The target was the minor capsid protein from Listeria.

Target sequence: MVLFDDSWMDDVRIETIQNYIMSKPELCGVGADIEMVFNIFMDYCKSGYDPNAIPEKLRPYAKIDDENAKLYVRNCSLMVLGKINNMKHIEAGIPGFAWSDSGDIKVCSECKSRNGQMYLYSDPETVWPGVKEGCRCVALPIFEQDLILNNIRDHNKTN

Starting minibinder sequence: QSLSATQIFEKFKEILFKNPGDFDKAEEEGEALKATLDVSPLAARQAIEAAENLLEHRRMLADMQ

Backbone model:
């Protein structure tokens, strides 16, 4: 038995990568070797291989141009990272987070509107940054619940 | 006295933001900071792990152009 339970992270990787591959005709379409595509994405997500090496690795197993191969593996890996980041906060007992666009000008207007707002993980309406494809935002952990509650109250009062 | 998780995380965040685009330098400075910390408390481990995830996230975004 493993003394430290990290198996949930592999479950997140497997589910996210499988769903992502099946959402992209270039990765799962006619003639694709889906098992090999999955293995390549899984290796990348776990080791952080150079994305410039991915087109050559995928070429025997999927009909995909080089730029899309790099884009898809990076997008999928970023979604995996975003999910694991939020779940690590929850596992650690961190009560919530601040939404951060990291000053990134490529962030969409919806995510920019959330920048600096705080959210409780215990709230079932809370949406996680970094889990939607293309989302460039990150959850910055907030270790003190009262800070989050004060932020929510202050935001509601300025409406 | 031991630093809180908030204080530790803010120190790592400062390192990252002082070195915009230079992720290797931010990582090097972060490892140096980590070496000065008592990592046995849960608070320190939580803050360090969150900081390492933040660095990885920013590195991934930079690679996406």
């Amino acid at each position: 038995m493993v003394l430290f339970d990290d198996s949930w992270m592999d479950d997140v990787r497997i589910e996210t990568i499988q769903n992502y591959i099946m959402s992209k005709p270039e990765l799962c379409g006619v003639g694709a070797d889906i098992e090999m595509v999955f293995n390549i994405f899984m290796d990348y997500c776990k080791s952080g291989y150079d994305p410039n090496a991915i087109p050559e690795k995928l070429r025997p197993y999927a009909k995909i141009d080089d730029e899309n191969a790099k884009l898809y593996v990076r997008n999928c890996s970023l979604m995996v990272l975003g999910k694991i980041n939020n779940m690590k906060h929850i596992e650690a007992g961190i009560p919530g987070f601040a939404w951060s666009d990291s000053g990134d000008i490529k962030v969409c207007s919806e995510c920019k509107s959330r920048n600096g707002q705080m959210y409780l993980y215990s709230d079932p309406e809370t949406v996680w940054p970094g889990v939607k494809e293309g989302c460039r935002c990150v959850a910055l952990p907030i270790f003190e619940q009262d800070l989050i509650l004060n932020n929510i109250r202050d935001h509601n009062k300025t409406n | 006295q031991s630093l809180s998780a908030t204080q530790i995380f803010e120190k790592f965040k400062e390192i990252l933001f002082k070195n915009p685009g230079d992720f290797d330098k931010a990582e090097e400075e972060g490892e140096a900071l980590k070496a000065t910390l008592d990592v046995s408390p849960l608070a320190a481990r939580q803050a360090i792990e969150a900081a390492e995830n933040l660095l990885e996230h920013r590195r991934m975004l930079a690679d996406m152009q």

All structures and binding outcomes described here were predicted by a model, not measured.

Round 1 paired F9W with D63M. The binder's Phe9, in helix 1, lay against target Pro141 and Phe143, while Asp63, in helix 3, hydrogen-bonded through its backbone to target Arg74. For this pair, predicted binding held, and the starting design remained the current lead. Trp9 kept the same partners, whereas Met63 only grazed the target around Tyr49 and Arg74. Position 9 seemed to have room for a larger aromatic ring.

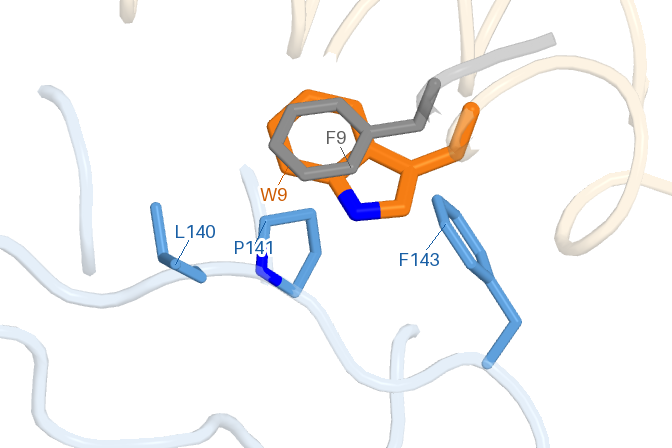
F9W beside target Leu140, Pro141 and Phe143, with the old side chain gray, the new one orange and target residues blue. The close-ups each come from a single predicted structure, whose polar contacts are dashed; the text follows the consensus of the predictions, so the two can differ.

Round 2 made I48V in helix 3, where Ile48 had no lasting contact with the target. By the model's reckoning, the variant was about as good a binder as the current lead, which was kept. Val48 also stayed clear of the target, so losing a methyl group probably mattered little.

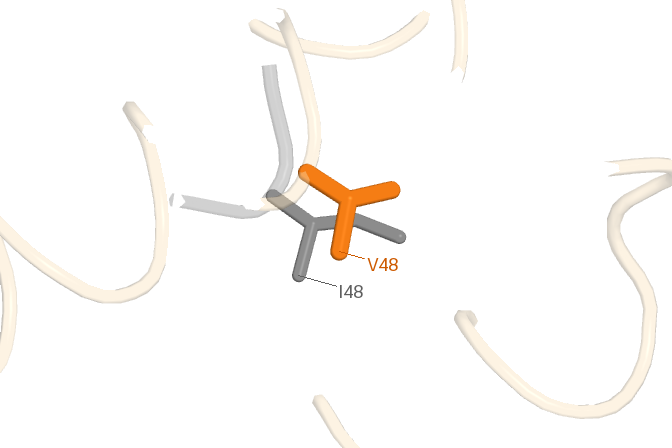
I48V, with no target residue near enough to be drawn.

Round 3 combined F9R with Q46K. Binder Phe9 rested on target Pro141 and Phe143, and Gln46, in helix 3, touched target Ala92 and hydrogen-bonded to its backbone. Our calculations indicated that the pair strongly disfavored complex formation, and it was dropped. The model could not place the binder reliably. A charge on the nonpolar patch or a lost hydrogen bond could have been responsible, but the mutations were not tested apart.

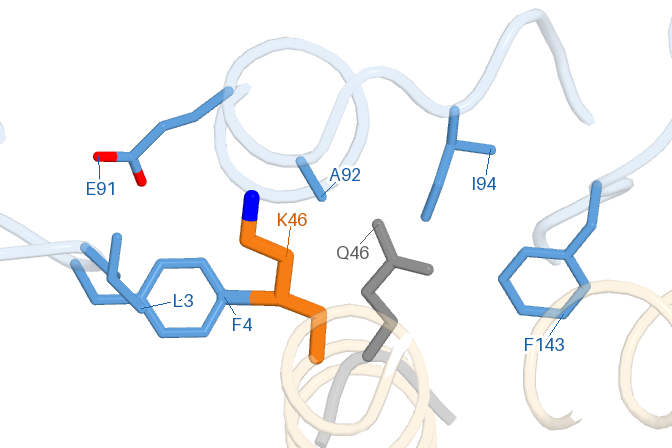
Q46K with target residues including Glu91, Ala92, Ile94 and Phe143.

Round 4 tried F9V and M60I, replacing the ring that met target Pro141 and Phe143 and the helix 3 methionine that met target Ser77 and Leu81. The substitutions sharply reduced predicted affinity and were not kept. No dependable bound structure emerged. Both new side chains branch close to the backbone and have less reach, so either may have fitted poorly.

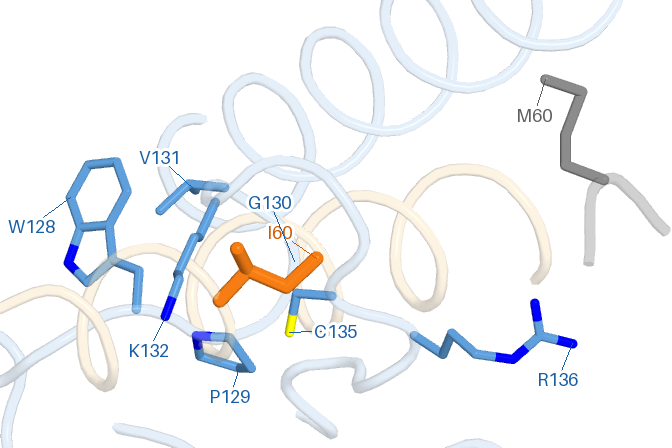
M60I, with the variant laid onto the earlier design's pose, near target residues including Trp128, Val131 and Arg136.

Round 5 changed only Phe9, the binder's contact with target Pro141 and Phe143, through F9I. The computed consequence was worse binding, and the current lead stood. Ile9 still reached both residues, but other contacts rearranged: binder Leu54 left target Val138, for example, and binder Gln46 met target Phe143. Hydrophobicity alone appeared insufficient, perhaps because a flat aromatic face suits proline and phenylalanine rings better than a branched chain does.

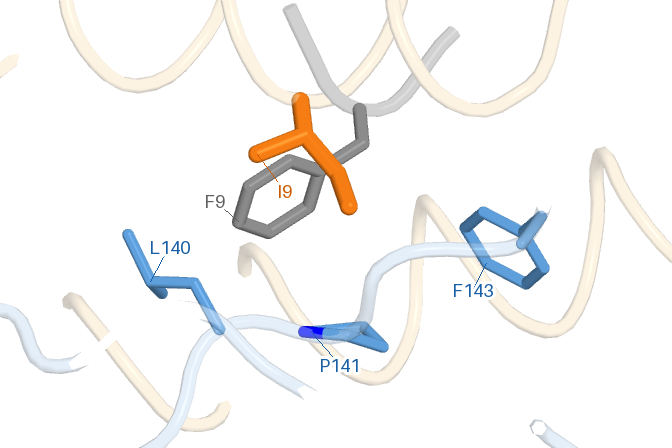
F9I beside target Leu140, Pro141 and Phe143.

Round 6 introduced H57D and D63K in helix 3. His57 had touched target Leu81 and Val138 and hydrogen-bonded to the backbone of target Cys137, and Asp63 had its backbone bond to target Arg74. The model rated the variant about level with the current lead, which stayed. In a shifted pose, Asp57 only brushed target Leu81, while Lys63 met target Gly48 and bonded backbone to backbone with target Asp50. New contacts may have offset the lost ones.

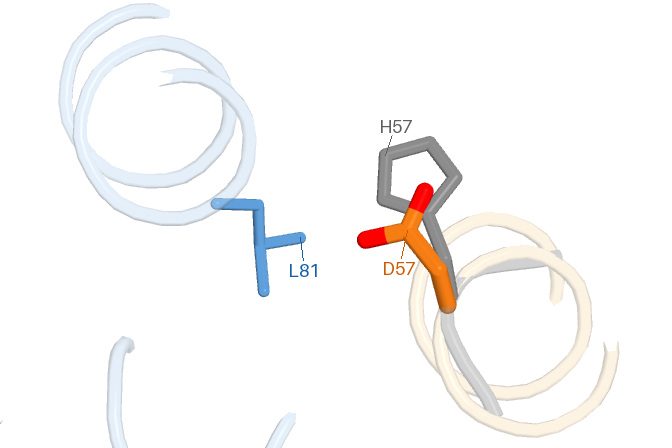
H57D near target Leu81, with the old binder laid onto the new pose.

Round 7 tested M60Y, at the binder methionine lying against target Ser77 and Leu81. Our calculations indicated that it was roughly neutral toward complex formation, and it was not adopted. Tyr60 kept those neighbors, reached target Tyr49 and Leu78, and hydrogen-bonded to target Ser77 and the backbone of target Arg74. The richer contacts did not explain the unchanged outcome.

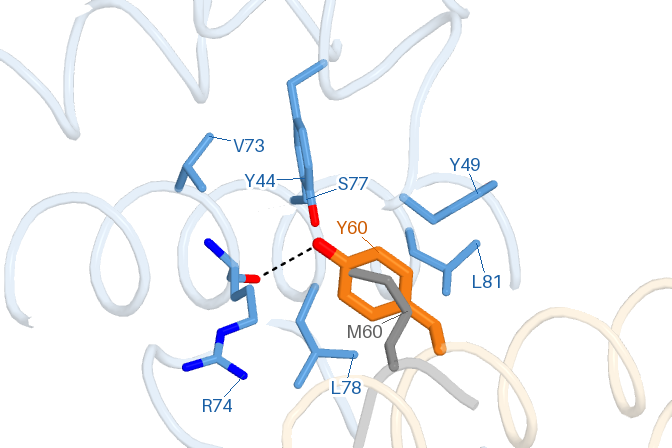
M60Y among target residues including Tyr49, Arg74, Ser77, Leu78 and Leu81.

Round 8 joined A5M to E49D. Binder Ala5, in helix 1, touched target Phe143, and Glu49, in helix 3, lay along target Lys88 in a salt bridge. The substitutions were about neutral for predicted affinity, leaving the current lead in place. Met5 still met Phe143, and the shorter Asp49 kept the salt bridge without the packing. Each preserved the basic chemistry of its contact, which may be why the pair was tolerated.

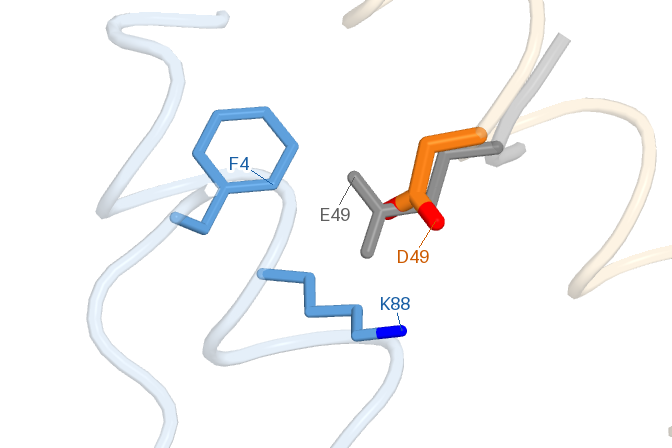
E49D beside target Phe4 and Lys88.

Round 9 made D63A, removing the aspartate whose backbone bonded to target Arg74. With this mutation, predicted binding improved, and the variant became the current lead. Ala63 only skimmed target Tyr49, so new contacts did not account for the gain. Alanine favors helices much more than aspartate does and may have steadied the end of helix 3. Methionine and lysine also suit helices, but their companion mutations could have hidden any benefit.

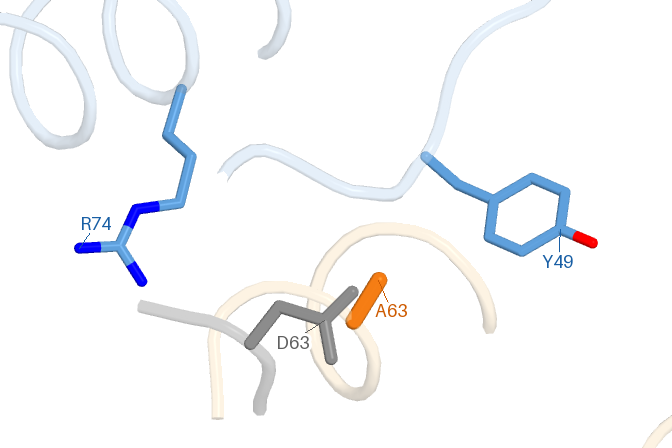
D63A near target Tyr49 and Arg74.

Round 10 applied L42F and M64E to helix 3. In the current lead, Leu42 touched target Phe4, while Met64 lay against target Arg74 and Leu78, its backbone bonded to Arg74. By the model's reckoning, the variant was a weaker binder, and it was set aside. Phe42 lost Phe4 and hardly reached target Ala92. Glu64 formed salt bridges with target Arg74, Lys106 and Arg136 but lost Leu78. The charge pairs apparently did not repay the nonpolar packing lost at one or both sites.

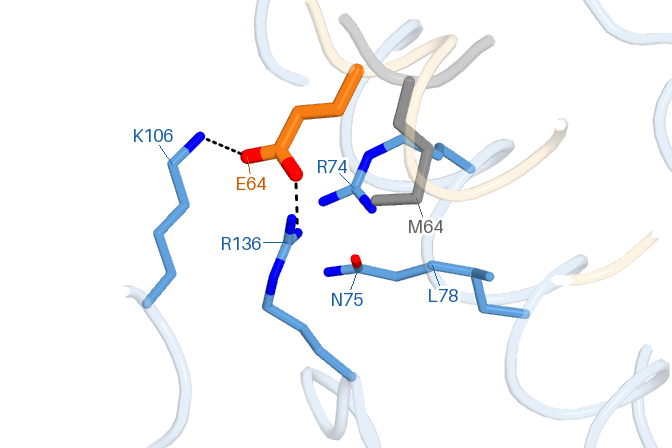
M64E with target Arg74, Asn75, Leu78, Lys106 and Arg136.

Round 11 tried L3M, at a binder loop residue with no persistent target contact. The calculations showed little effect on complex formation, and the current lead was retained. A few contacts changed elsewhere, but Met3 also stayed off the target, which probably made the swap harmless.

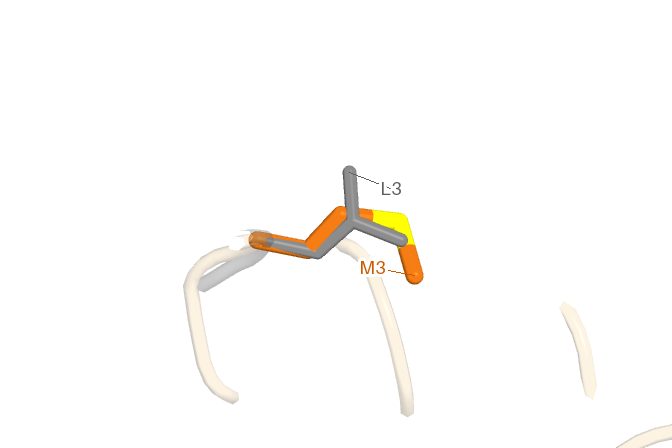
L3M, with no target residue close enough to show.

Round 12 repeated F9I, now alongside Ala63, again replacing the ring that rested on target Pro141 and Phe143. The substitution greatly reduced predicted affinity and was discarded. Ile9 kept both partners, yet despite some gains elsewhere, binder Glu49, Leu54 and Met60 lost target Phe4, Val138 and Leu81, respectively. This suggested that the aromatic ring in helix 1 also helped to seat helix 3.

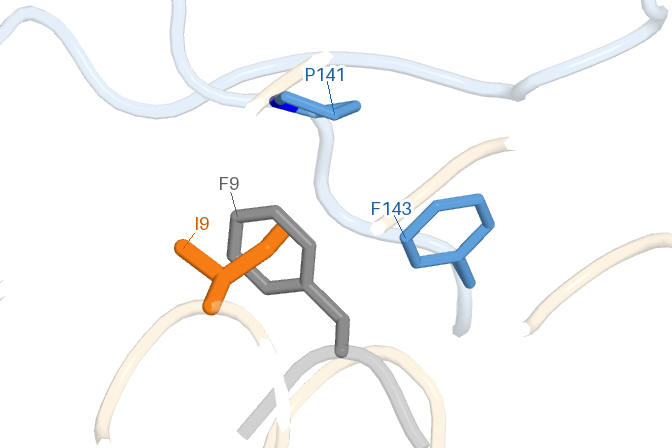
F9I beside target Pro141 and Phe143.

Round 13 combined A5G and L54N. Binder Ala5 touched target Phe143, and Leu54, in helix 3, covered the target's strand residues Val138 and Leu140. Here the modelled result was worse binding, so neither was carried forward. The pose moved, Gly5 traded Phe143 for a backbone hydrogen bond to target Glu144, and Asn54 made only faint contact with the strand. A polar amide on that nonpolar surface, a helix loosened by glycine, or both could explain the loss.

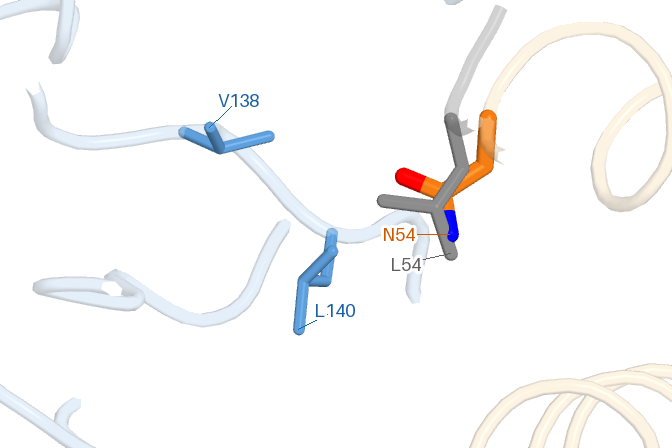
L54N beside target Val138 and Leu140.

Round 14 tested A5E alone, at the binder alanine next to target Phe143. The model judged the variant a weaker binder than the current lead, which was kept. Glu5 still touched Phe143, so the contacts offered no clear cause. Since methionine had been tolerated here, the likely cost was placing a charge against a nonpolar ring.

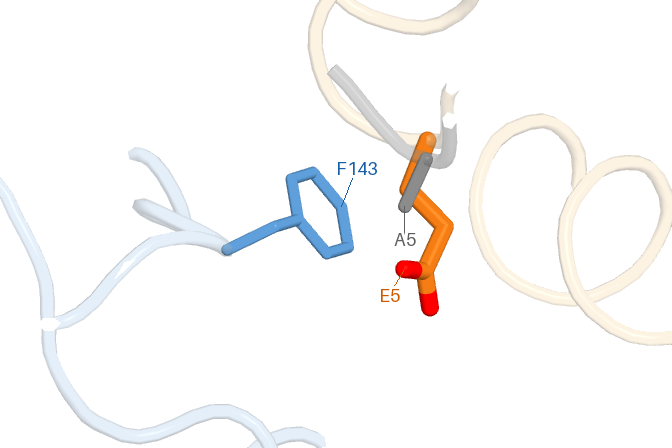
A5E beside target Phe143.

Round 15 paired E49V with M60Q. In the current lead, Glu49 touched target Phe4 and had no steady salt bridge to target Lys88, while Met60 met target Ser77, Leu78 and Leu81. Our calculations indicated that the pair favored complex formation, and the variant became the current lead. Val49 lay against Lys88, and Gln60 hydrogen-bonded to Ser77 while keeping Leu81. Binder Gln46 and Asn53 also gained hydrogen bonds to the target backbone at Gly93 and Asn85, respectively. Valine may have suited the lysine's hydrocarbon stem, though this round did not separate the mutations.

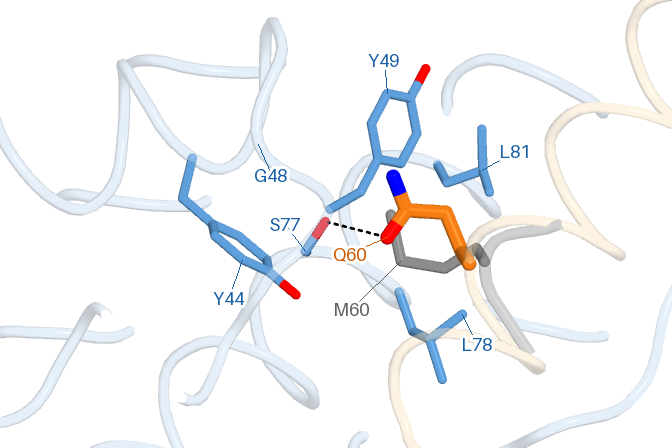
M60Q among target residues including Tyr49, Ser77, Leu78 and Leu81.

Round 16 brought P41R and Q60M. Binder Pro41 sat in a loop without a regular target partner, and Gln60 bonded to target Ser77 and touched target Leu81. The substitutions enhanced predicted affinity, and both entered the current lead. The restored Met60 lay against Ser77 and Leu81. Arg41 made no lasting contact, but nearby binder Val39 now reached target Leu3. Removing proline may have let the loop adjust, or methionine may have fitted better than glutamine, and neither could be credited alone.

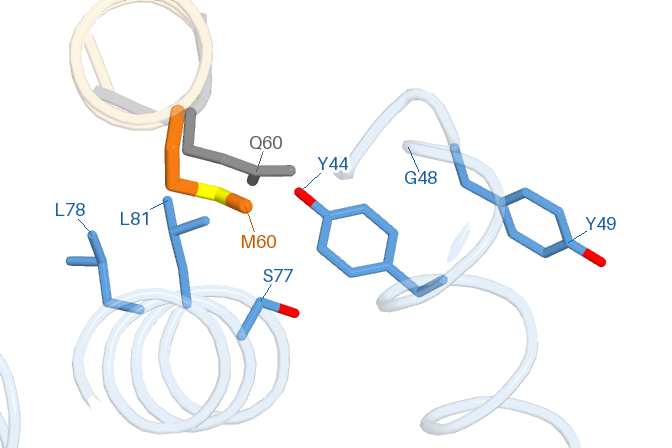
Q60M among target residues including Tyr44, Ser77, Leu78 and Leu81.

The round 16 variant was the best overall. It differed from the start by P41R, E49V and D63A, had a confidently modelled interface, and was predicted to bind far better.

Final sequence: QSLSATQIFEKFKEILFKNPGDFDKAEEEGEALKATLDVSRLAARQAIVAAENLLEHRRMLAAMQ

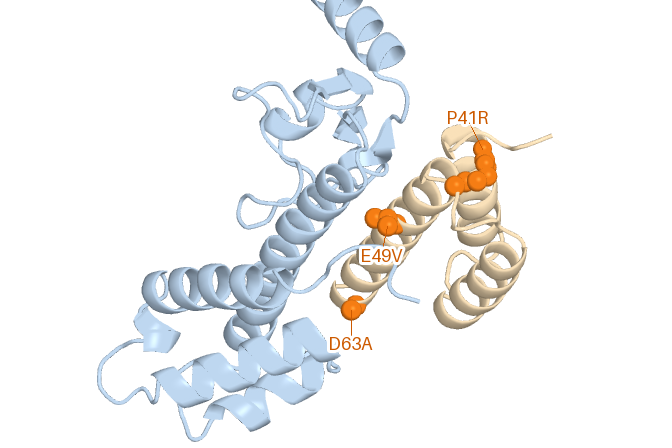
The whole final complex, with the target pale blue, the binder pale orange and side chains that differ from the start as orange spheres.

Taken together, the predictions favored a binder that covered the target's nonpolar stretch from Val138 to Phe143. The clearest need was an aromatic ring at binder position 9, supported by an uncharged residue such as alanine at 5, with Ala50 and Leu54 alongside. Along helix 3, the best design used polar Gln46, Asn53 and His57 to hydrogen-bond to the target backbone, although His57 could be replaced in one paired variant. It set Val49 against target Phe4 and Lys88, and Met60 and Met64 against the target helix from Arg74 to Leu81, where tyrosine at binder position 60 had also been tolerated. Alanine was preferred to aspartate at 63, while Arg41 was supported only as part of a pair. The predictions argued against isoleucine at 9 and glutamate at 5 and, less certainly because the mutations came in pairs, against valine or arginine at 9 and polar or charged replacements for Leu54 and Met64.